Researcher: The surface this minibinder covers is a largely hydrophobic patch of helix, strand and loop on a CBS domain-containing protein from Rhabditida.

The target sequence is MRSDVVAMERRERVARVVAVLKTTSHHGFPVVDRIEESAYSSLPDYGHLKGMILRSQLITLLEKRVFYSELDGFEGIERMGTVKLSDFFDEDVQQDKPVESLGLSASDEQCWMDLEPYIHPHPHRVPLNASLPFIFQLFRGLGLRYLPVVNDENRLRGIITRKDVARFRERRFNRKYQVQELYIAEDRSS

The starting binder is SEELIEIILEVVEETGDEELINAVNSVYENGGGAKEMLDAIEEVYENDPQKLIDIPFDILERLQ

The predicted pose of the binder on its target:
């Protein structure tokens, strides 16, 4: 289970998106409305979950220059690149095209990306009290790569990946464990 | 690619949207490839941007 969630906001600096793509290999990212971190909880709170966006979508948007500069005002928005649905299915993008190959300039990285039109708002997700057997069943039955963990206010608390599921099976965790119990145990290991 | 075409047809059928199913099947039956099928999806849903997010997301997820 991942305790270092990398989340996006509905609007992002190009530089931030590039940095995330360079420093992670995740295929999908939760999108949240940011909220201040709780100082009194042992469990993280990453903000209100709005949906998911895929790595391949971000690569395509960067490649097609679907970002704008506030410094150019209205003219900057008019010069923003456009994207067609078929652009998201380019084979190079699907084969994990490196972000470095996109030829982004320093001025490009100062631009903003509006991710709102591309966010999938209905990801599969589980509560903190979800059992490991149920999570295993979801990954097997739906072929998931990632699974957001939320509380009853739909605030993002973590992400379970396919690698986490394999790791849990390898360690033979007790079937009665819930997601939140694993987080708490992991936190105490220091 | 042949895999992408199969996934598009599967996702489209699962929507239960007869207008979409008919439009995409017509493209496929007339020898259209994945690009033409995706263009047809975009045309059918040009006034429903939420569908233009959900359906491509489902297709992309199955490719990966």
């Amino acid at each position: 289970m991942r305790s270092d969630v990398v989340a996006m906001e509905r609007r992002e600096r190009v530089a931030r998106v590039v940095a995330v793509l360079k420093t992670t290999s995740h295929h999908g990212f939760p999108v949240v409305d940011r909220i201040e971190e709780s100082a009194y909880s042992s469990l993280p709170d990453y903000g209100h979950l709005k949906g998911m966006i895929l790595r391949s979508q971000l690569i395509t948007l960067l490649e097609k220059r679907v970002f704008y500069s506030e410094l150019d005002g209205f003219e900057g928005i008019e010069r923003m690149g456009t994207v067609k649905l078929s652009d998201f299915f380019d084979e190079d993008v699907q084969q994990d095209k490196p972000v470095e190959s996109l030829g982004l300039s320093a001025s490009d990285e100062q631009c903003w990306m509006d991710l709102e039109p591309y966010i999938h708002p209905h990801p599969h997700r589980v509560p903190l009290n979800a059992s490991l057997p149920f999570i295993f069943q979801l990954f097997r039955g739906l072929g998931l790569r990632y699974l957001p963990v939320v509380n009853d206010e739909n605030r993002l608390r973590g992400i379970i990946t396919r690698k986490d599921v394999a790791r849990f099976r390898e360690r033979r965790f007790n079937r009665k464990y819930q997601v939140q119990e694993l987080y708490i145990a992991e936190d105490r290991s220091s | 690619s042949e895999e992408l075409i199969e996934i598009i047809l599967e996702v489209v059928e699962e929507t239960g949207d007869e207008e979409l199913i008919n439009a995409v099947n017509s493209v496929y039956e007339n020898g259209g490839g994945a690009k033409e099928m995706l263009d047809a999806i975009e045309e059918v849903y040009e006034n429903d941007p939420q569908k233009l997010i959900d359906i491509p997301f489902d297709i992309l997820e199955r490719l990966q």

How do they meet?

Modeller: The binder's third and fourth helices lie against target Leu85 and Phe89, with the fourth also reaching target Leu54 and His120. All structures and binding effects here come from calculation, not experiment. Each mutant is compared with the parent, the best binder so far.

Researcher: Take Lys35 to Met, Leu38 to Ile, Leu52 to Phe and Phe57 to Asn. On the target, Lys35 sits near the like-charged Lys84, Leu38 touches Leu85, Ser86 and Phe89, Leu52 grazes Leu85, and Phe57 covers Leu54 and His120. Would this hurt the binder's grip?

Modeller: Yes, predicted binding weakens, and no reliable docking emerges. Putting small, polar Asn over a hydrophobic surface may contribute, but the mutations can't be separated.

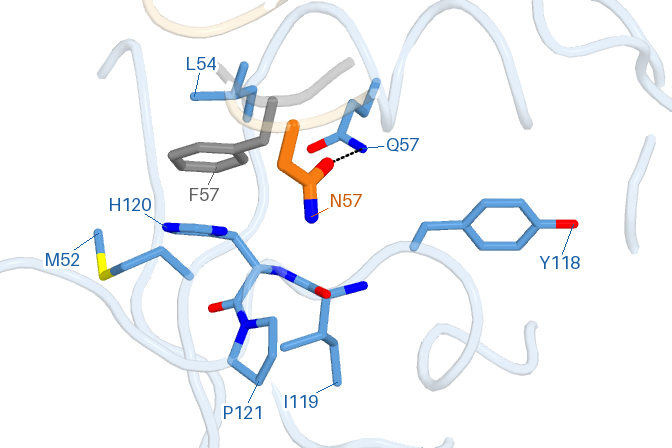
Phe57 to Asn near target Leu54 and His120, with the old side chain gray, the new one orange and target residues blue. Here and below, any dashes link polar atoms that lie close in one sampled model; only those that persist from model to model count as bonds in the text.

Researcher: Next are Glu42 to Gln, Glu46 to Gln and Ile59 to Met. Glu42 hydrogen-bonds to the backbone of target Leu85, Glu46 has no lasting contact, and Ile59 rests on target Phe89. Is binding unchanged?

Modeller: No, computed binding goes up, and this becomes the parent. Gln42 and Met59 keep the old contacts, Gln46 stays free, and binder Asp54 gains a hydrogen bond to target His120. Less negative charge or a more adaptable side chain at 59 might help.

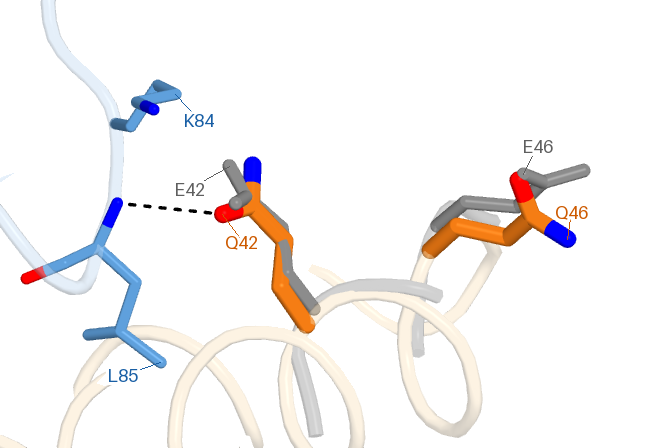
Glu42 to Gln and Glu46 to Gln, with target Lys84 and Leu85.

Researcher: How do Leu38 to Arg, Gln42 to Glu and Phe57 to Tyr affect recognition? Leu38 and Gln42 both meet target Leu85, while Phe57 lies on target Met52, Leu54 and His120.

Modeller: Predicted recognition suffers badly, leaving no trustworthy bound arrangement. I suspect Arg38, which brings a charge between target Leu85 and Phe89, though it isn't tested alone.

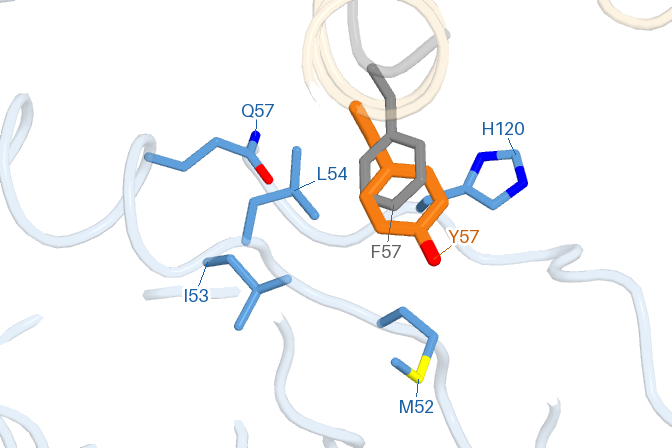
Phe57 to Tyr, with target Met52, Leu54 and His120.

Researcher: Should I prioritize Gln50 to Thr, Ile53 to Met, Leu60 to Gln and Glu61 to Leu? On the target, Gln50 brushes Pro121, Ile53 touches Pro117, Leu60 nestles among Leu54, Gln57, Phe88 and Phe89, and Glu61 skims Leu54, Arg145 and Tyr146.

Modeller: No, expected binding falls. Thr50 makes no contact, Met53 adds target Tyr118, and Leu61 stays peripheral. Gln60 hydrogen-bonds to the backbone of target Phe88, but that may not repay burying an amide among hydrophobic groups.

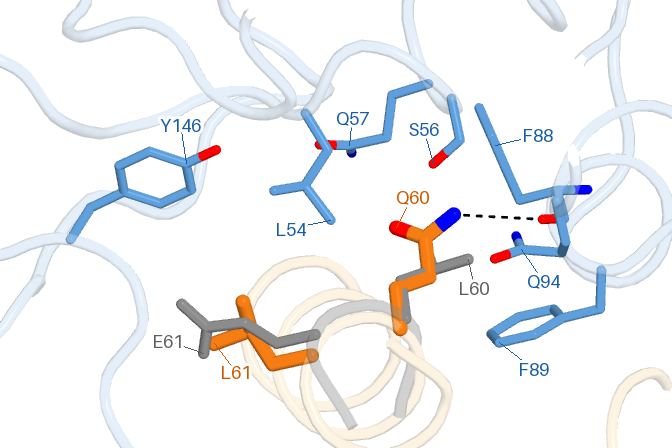
Leu60 to Gln and Glu61 to Leu, with target Leu54, Phe88, Phe89 and Tyr146.

Researcher: Now Gln42 to Glu and Phe57 to Tyr come with Leu63 to Asp. Leu63 leans on target Phe89 and Gln94. Does the modelled complex tighten or loosen?

Modeller: It loosens. Glu42 and Tyr57 keep their partners, but Asp63 hardly reaches its own, so lost hydrophobic cover is a plausible cause. This mutant still docks, which strengthens the earlier suspicion of Arg38.

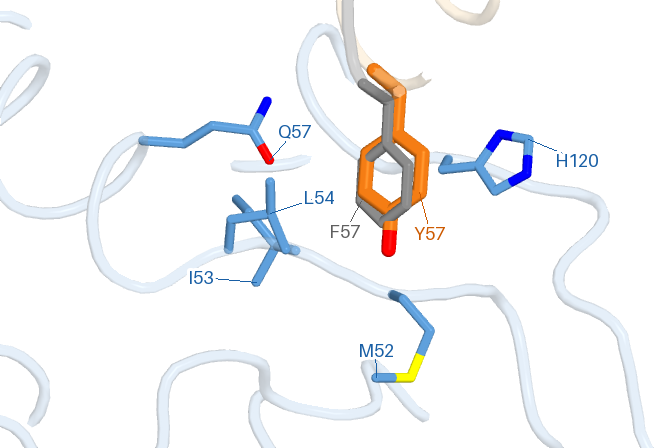
Phe57 to Tyr beside target Met52, Leu54 and His120.

Researcher: Leu4, in the binder's first helix, touches target Phe89. Where does Leu4 to Tyr stand against the parent?

Modeller: Far behind in predicted binding. Tyr4 adds a hydrogen bond to the backbone of target Phe89 and contact with target Glu91, while binder Gln64 loses its bond to target Ser56. The larger ring may shift the binder, but the contacts don't explain so large a drop.

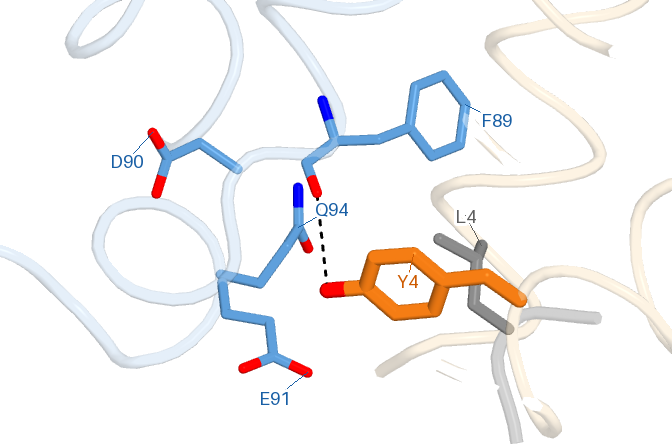
Leu4 to Tyr, with target Phe89 and Glu91.

Researcher: Would Leu38 to Ile, Pro56 to Ile, Met59 to Val and Gln64 to Glu hurt the grip? Leu38 and Pro56 touch target Leu85 and Phe89, Met59 touches Phe89, and Gln64 bonds to target Ser56 and Arg145.

Modeller: Yes, predicted binding weakens sharply. The first three still meet Phe89, and Glu64 trades Ser56 for target His27. Binder Ile41 loses its contact with Leu85, and Gln42 its hydrogen bond there. Three new beta-branched residues, which suit helices less well than Leu or Met, may distort the fit.

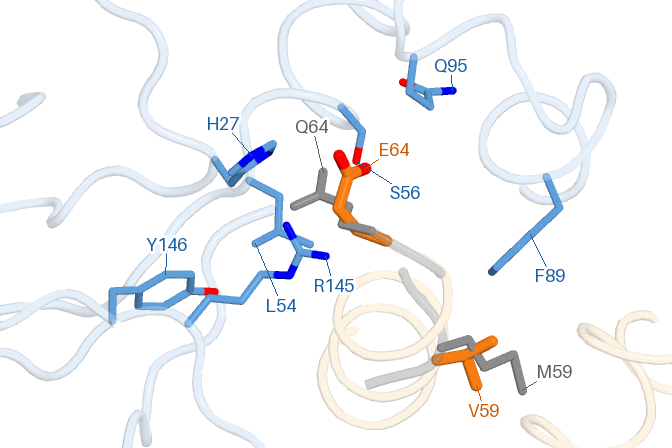
Gln64 to Glu and Met59 to Val, with target His27, Ser56, Phe89 and Arg145.

Researcher: Does Pro56 to Gln alone leave binding unchanged? The proline sits in the fourth helix, against target Leu85 and Phe89.

Modeller: No, modelled binding goes up, making this the parent. Gln56 touches target Leu85 and Phe88. Binder Ile53 moves from target Pro117 to Tyr118, and binder Asp54 leaves target His120. The longer side chain probably fills this site better, and removing proline may relax the helix.

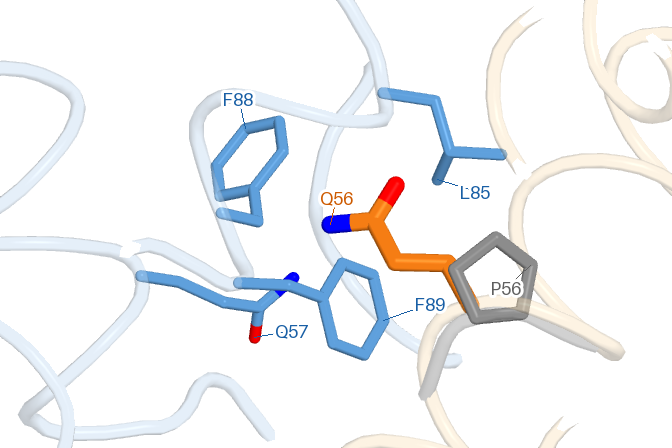
Pro56 to Gln, with target Leu85, Phe88 and Phe89.

Researcher: Help me understand what Lys35 to Ser does for recognition, given that Lys35 lies near the positive target Lys84.

Modeller: Predicted recognition looks essentially the same, so Lys35 stays. Ser35 only brushes target Ser86. Any repulsion was probably mild, since exposed lysines can swing apart.

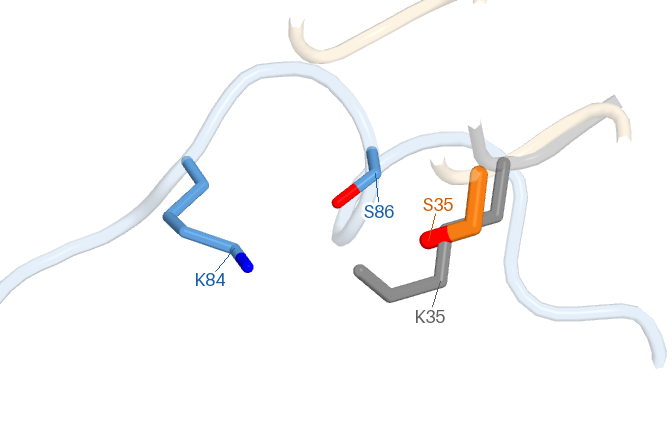
Lys35 to Ser, with target Lys84 and Ser86.

Researcher: Should I prioritize Phe57 to Ile? The ring covers target Met52, Leu54 and His120.

Modeller: There's no particular reason to, as expected binding is about unchanged. Ile57 gives up Met52 but keeps the other two, suggesting that hydrophobic cover matters more here than aromaticity. The parent keeps Phe57.

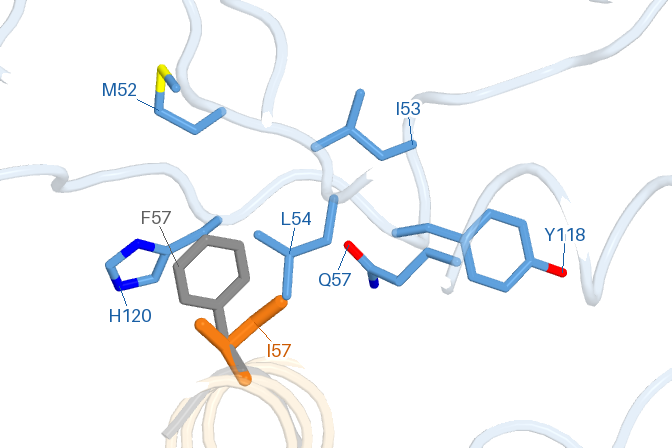
Phe57 to Ile, with target Met52, Leu54 and His120.

Researcher: Gln42 lies against target Lys84 and Leu85 and hydrogen-bonds to the latter's backbone. Does Gln42 to Thr tighten or loosen the modelled complex?

Modeller: It loosens it greatly. Thr42 makes only glancing contact with Leu85, and the hydrogen bond is gone. Glu and Gln can both span that gap, so Thr is probably too short.

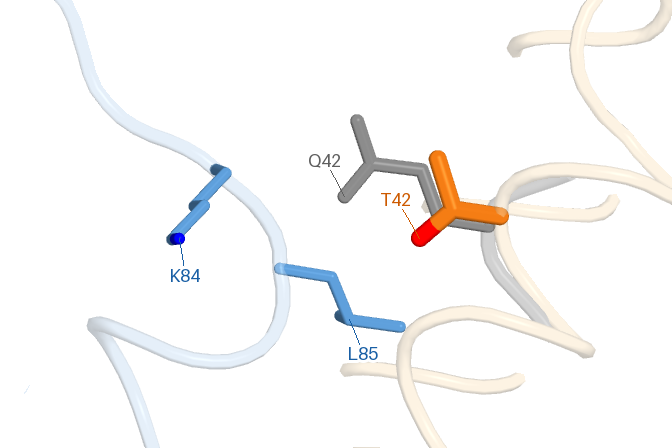
Gln42 to Thr, with target Lys84 and Leu85.

Researcher: Where does Gln64 to Ile stand? This terminal residue hydrogen-bonds through its backbone to target Arg145.

Modeller: About level with the parent in predicted binding, so Gln64 remains. Ile64 keeps the bond and rests against Arg145. A backbone interaction can survive a change of side chain, which may explain the tolerance.

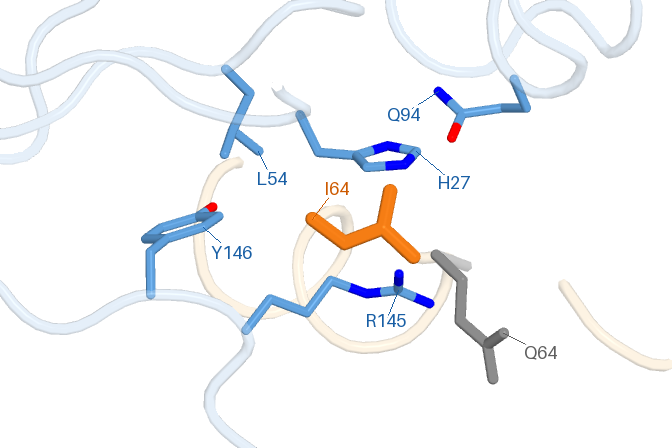
Gln64 to Ile, with target Arg145 and Tyr146.

Researcher: Would Leu4 to Val, Gln56 to His, Leu60 to Tyr and Leu63 to Lys hurt the grip? All three leucines touch target Phe89, and Gln56 meets target Leu85 and Phe88.

Modeller: Yes, computed binding weakens greatly. His56 picks up Phe89, but Val4 merely grazes target Glu91, Tyr60 retains only target Leu54, and Lys63 loses contact. Dismantling the leucine cluster around Phe89 likely outweighs the new bonds from binder Ser1 to Glu91.

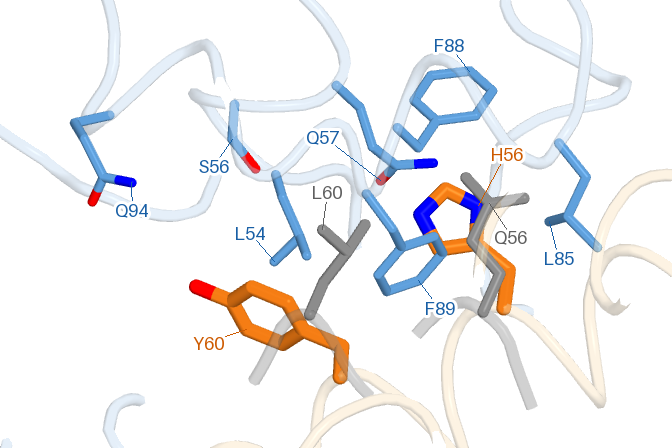
Leu60 to Tyr and Gln56 to His, with target Leu54, Leu85, Phe88 and Phe89.

Researcher: Does Leu38 to Phe leave binding unchanged? The leucine fits against target Leu85, Ser86 and Phe89.

Modeller: No, predicted binding goes down. Phe38 has the same partners, but binder Leu60 loses target Phe88, and contacts shift at binder Gln56 and Gln64. The ring may be too bulky, nudging the fourth helix.

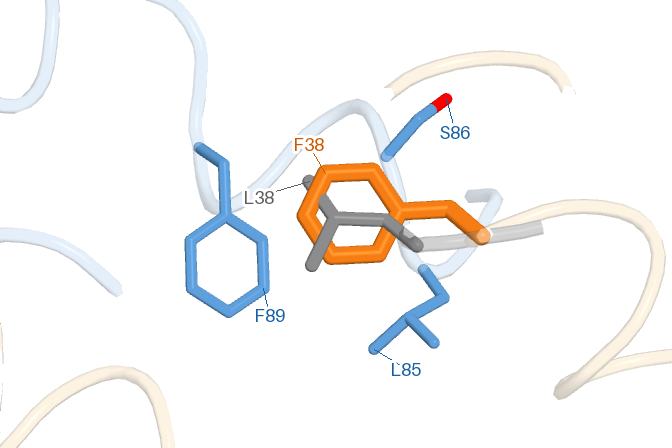
Leu38 to Phe, with target Leu85, Ser86 and Phe89.

Researcher: What does Gln50 to Asn do for recognition? Gln50 just skims target Pro121 and His122.

Modeller: Modelled recognition is much the same, and the parent stands. Asn50 has no lasting contact, while binder Gln56 gains a hydrogen bond to target Gln57. Position 50 seems too peripheral to contribute much.

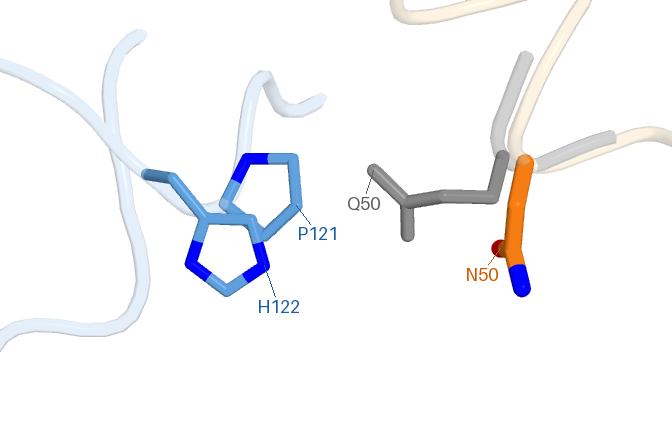
Gln50 to Asn, with target Pro121 and His122.

Researcher: Should I prioritize Glu3 to Arg, Glu18 to Gln, Phe57 to Trp and Glu61 to Met? Glu3 and Glu18 have no stable target contacts. Phe57 covers target Met52, Leu54 and His120, and Glu61 grazes target Leu54 and Arg145.

Modeller: Yes, expected binding rises, and this becomes the parent. Arg3 and Gln18 stay free, Trp57 keeps the same partners, and Met61 settles onto target Leu54, Arg145 and Tyr146. Broader hydrophobic cover is a reasonable explanation, though the binder also becomes less negative, and no mutation is isolated.

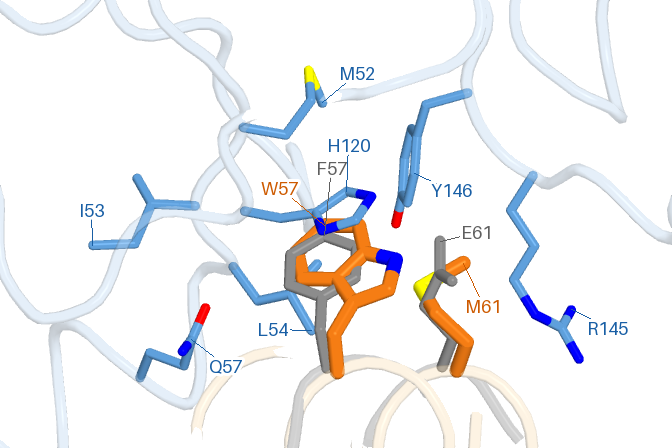
Phe57 to Trp and Glu61 to Met, with target Met52, Leu54, His120, Arg145 and Tyr146.

Researcher: Consider Leu52 to Ala, Gln56 to Thr, Leu60 to Ile and Met61 to Leu. On the target, Leu52 brushes Leu85, Gln56 meets Gln57, Leu85, Phe88 and Phe89, Leu60 touches Leu54, Gln57 and Phe89, and Met61 lies on Leu54, Arg145 and Tyr146. Is the modelled complex tighter or looser?

Modeller: Looser. Ala52 loses contact, Thr56 and Ile60 retain only Phe89, and Leu61 shifts to target His120. Binder Trp57 gains partners, but the shorter or differently branched replacements apparently leave the central patch less well filled.

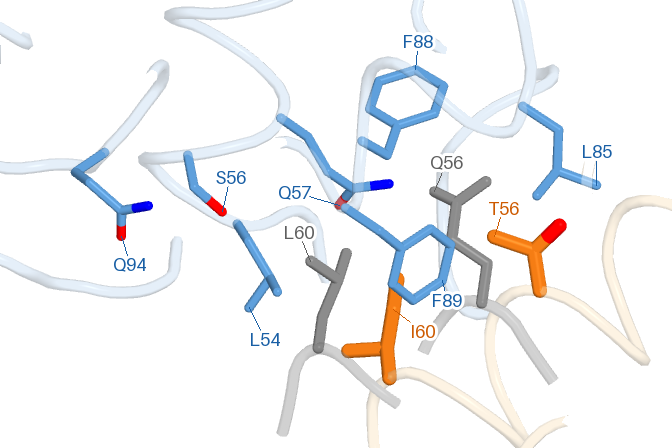
Leu60 to Ile and Gln56 to Thr, with target Leu54, Gln57, Phe88 and Phe89.

Researcher: Where do Leu4 to Tyr, Leu38 to Ile and Asp39 to Gly together stand? Both leucines touch target Phe89, while Asp39 forms a salt bridge with target Lys84 and a hydrogen bond with target Ser86.

Modeller: Behind the parent in predicted binding. Tyr4 adds target Glu91 and Ile38 keeps its partners, but Gly39 loses both polar links and may destabilize its helix. Tyr4 was unfavorable alone, so glycine can't take all the blame.

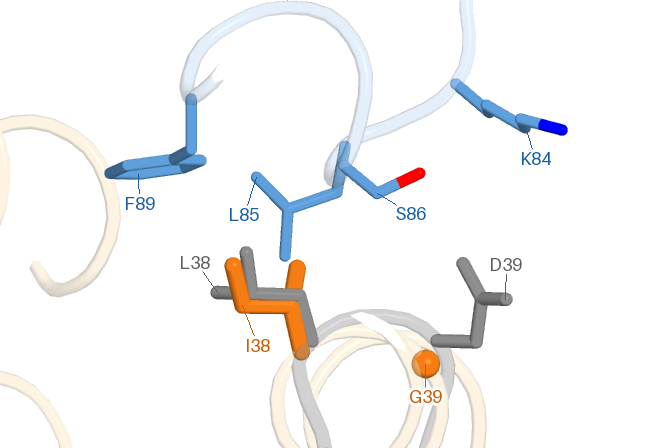
Leu38 to Ile and Asp39 to Gly, with target Lys84, Leu85, Ser86 and Phe89.

Researcher: Which binder comes out best overall?

Modeller: The current parent, carrying Glu3 to Arg, Glu18 to Gln, Glu42 to Gln, Glu46 to Gln, Pro56 to Gln, Phe57 to Trp, Ile59 to Met and Glu61 to Met. It is predicted to bind far better than the start, with a confidently modelled interface.

Its sequence is SERLIEIILEVVEETGDQELINAVNSVYENGGGAKEMLDAIQEVYQNDPQKLIDIQWDMLMRLQ

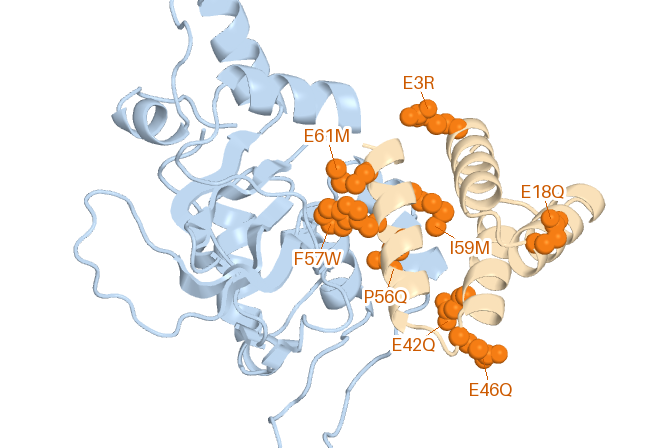
The whole final complex, with the target pale blue, the binder pale orange and side chains differing from the start as orange spheres.

Researcher: So what does this target want from a binder?

Modeller: The predictions favor flexible aliphatic side chains around target Leu85 and Phe89: leucine at binder positions 4, 38 and 60, alongside Ile41 and Met59, with Leu63 reaching target Gln94. They favor hydrophobic cover over target Leu54, here from Trp57 and Met61, although those arrived together.

The favored polar residues have reach: Gln42 to the backbone of target Leu85, and Gln56 toward target Phe88 and Gln57. Binder Asp39 complements target Lys84, though its value isn't isolated. Binder positions 35, 50 and 64 tolerate the single mutations tried.

The clearest things to avoid are Tyr at 4, Phe at 38 and a short side chain such as Thr at 42. Combined mutants also argue, less firmly, against charged or polar replacements for the leucines at 38, 60 and 63.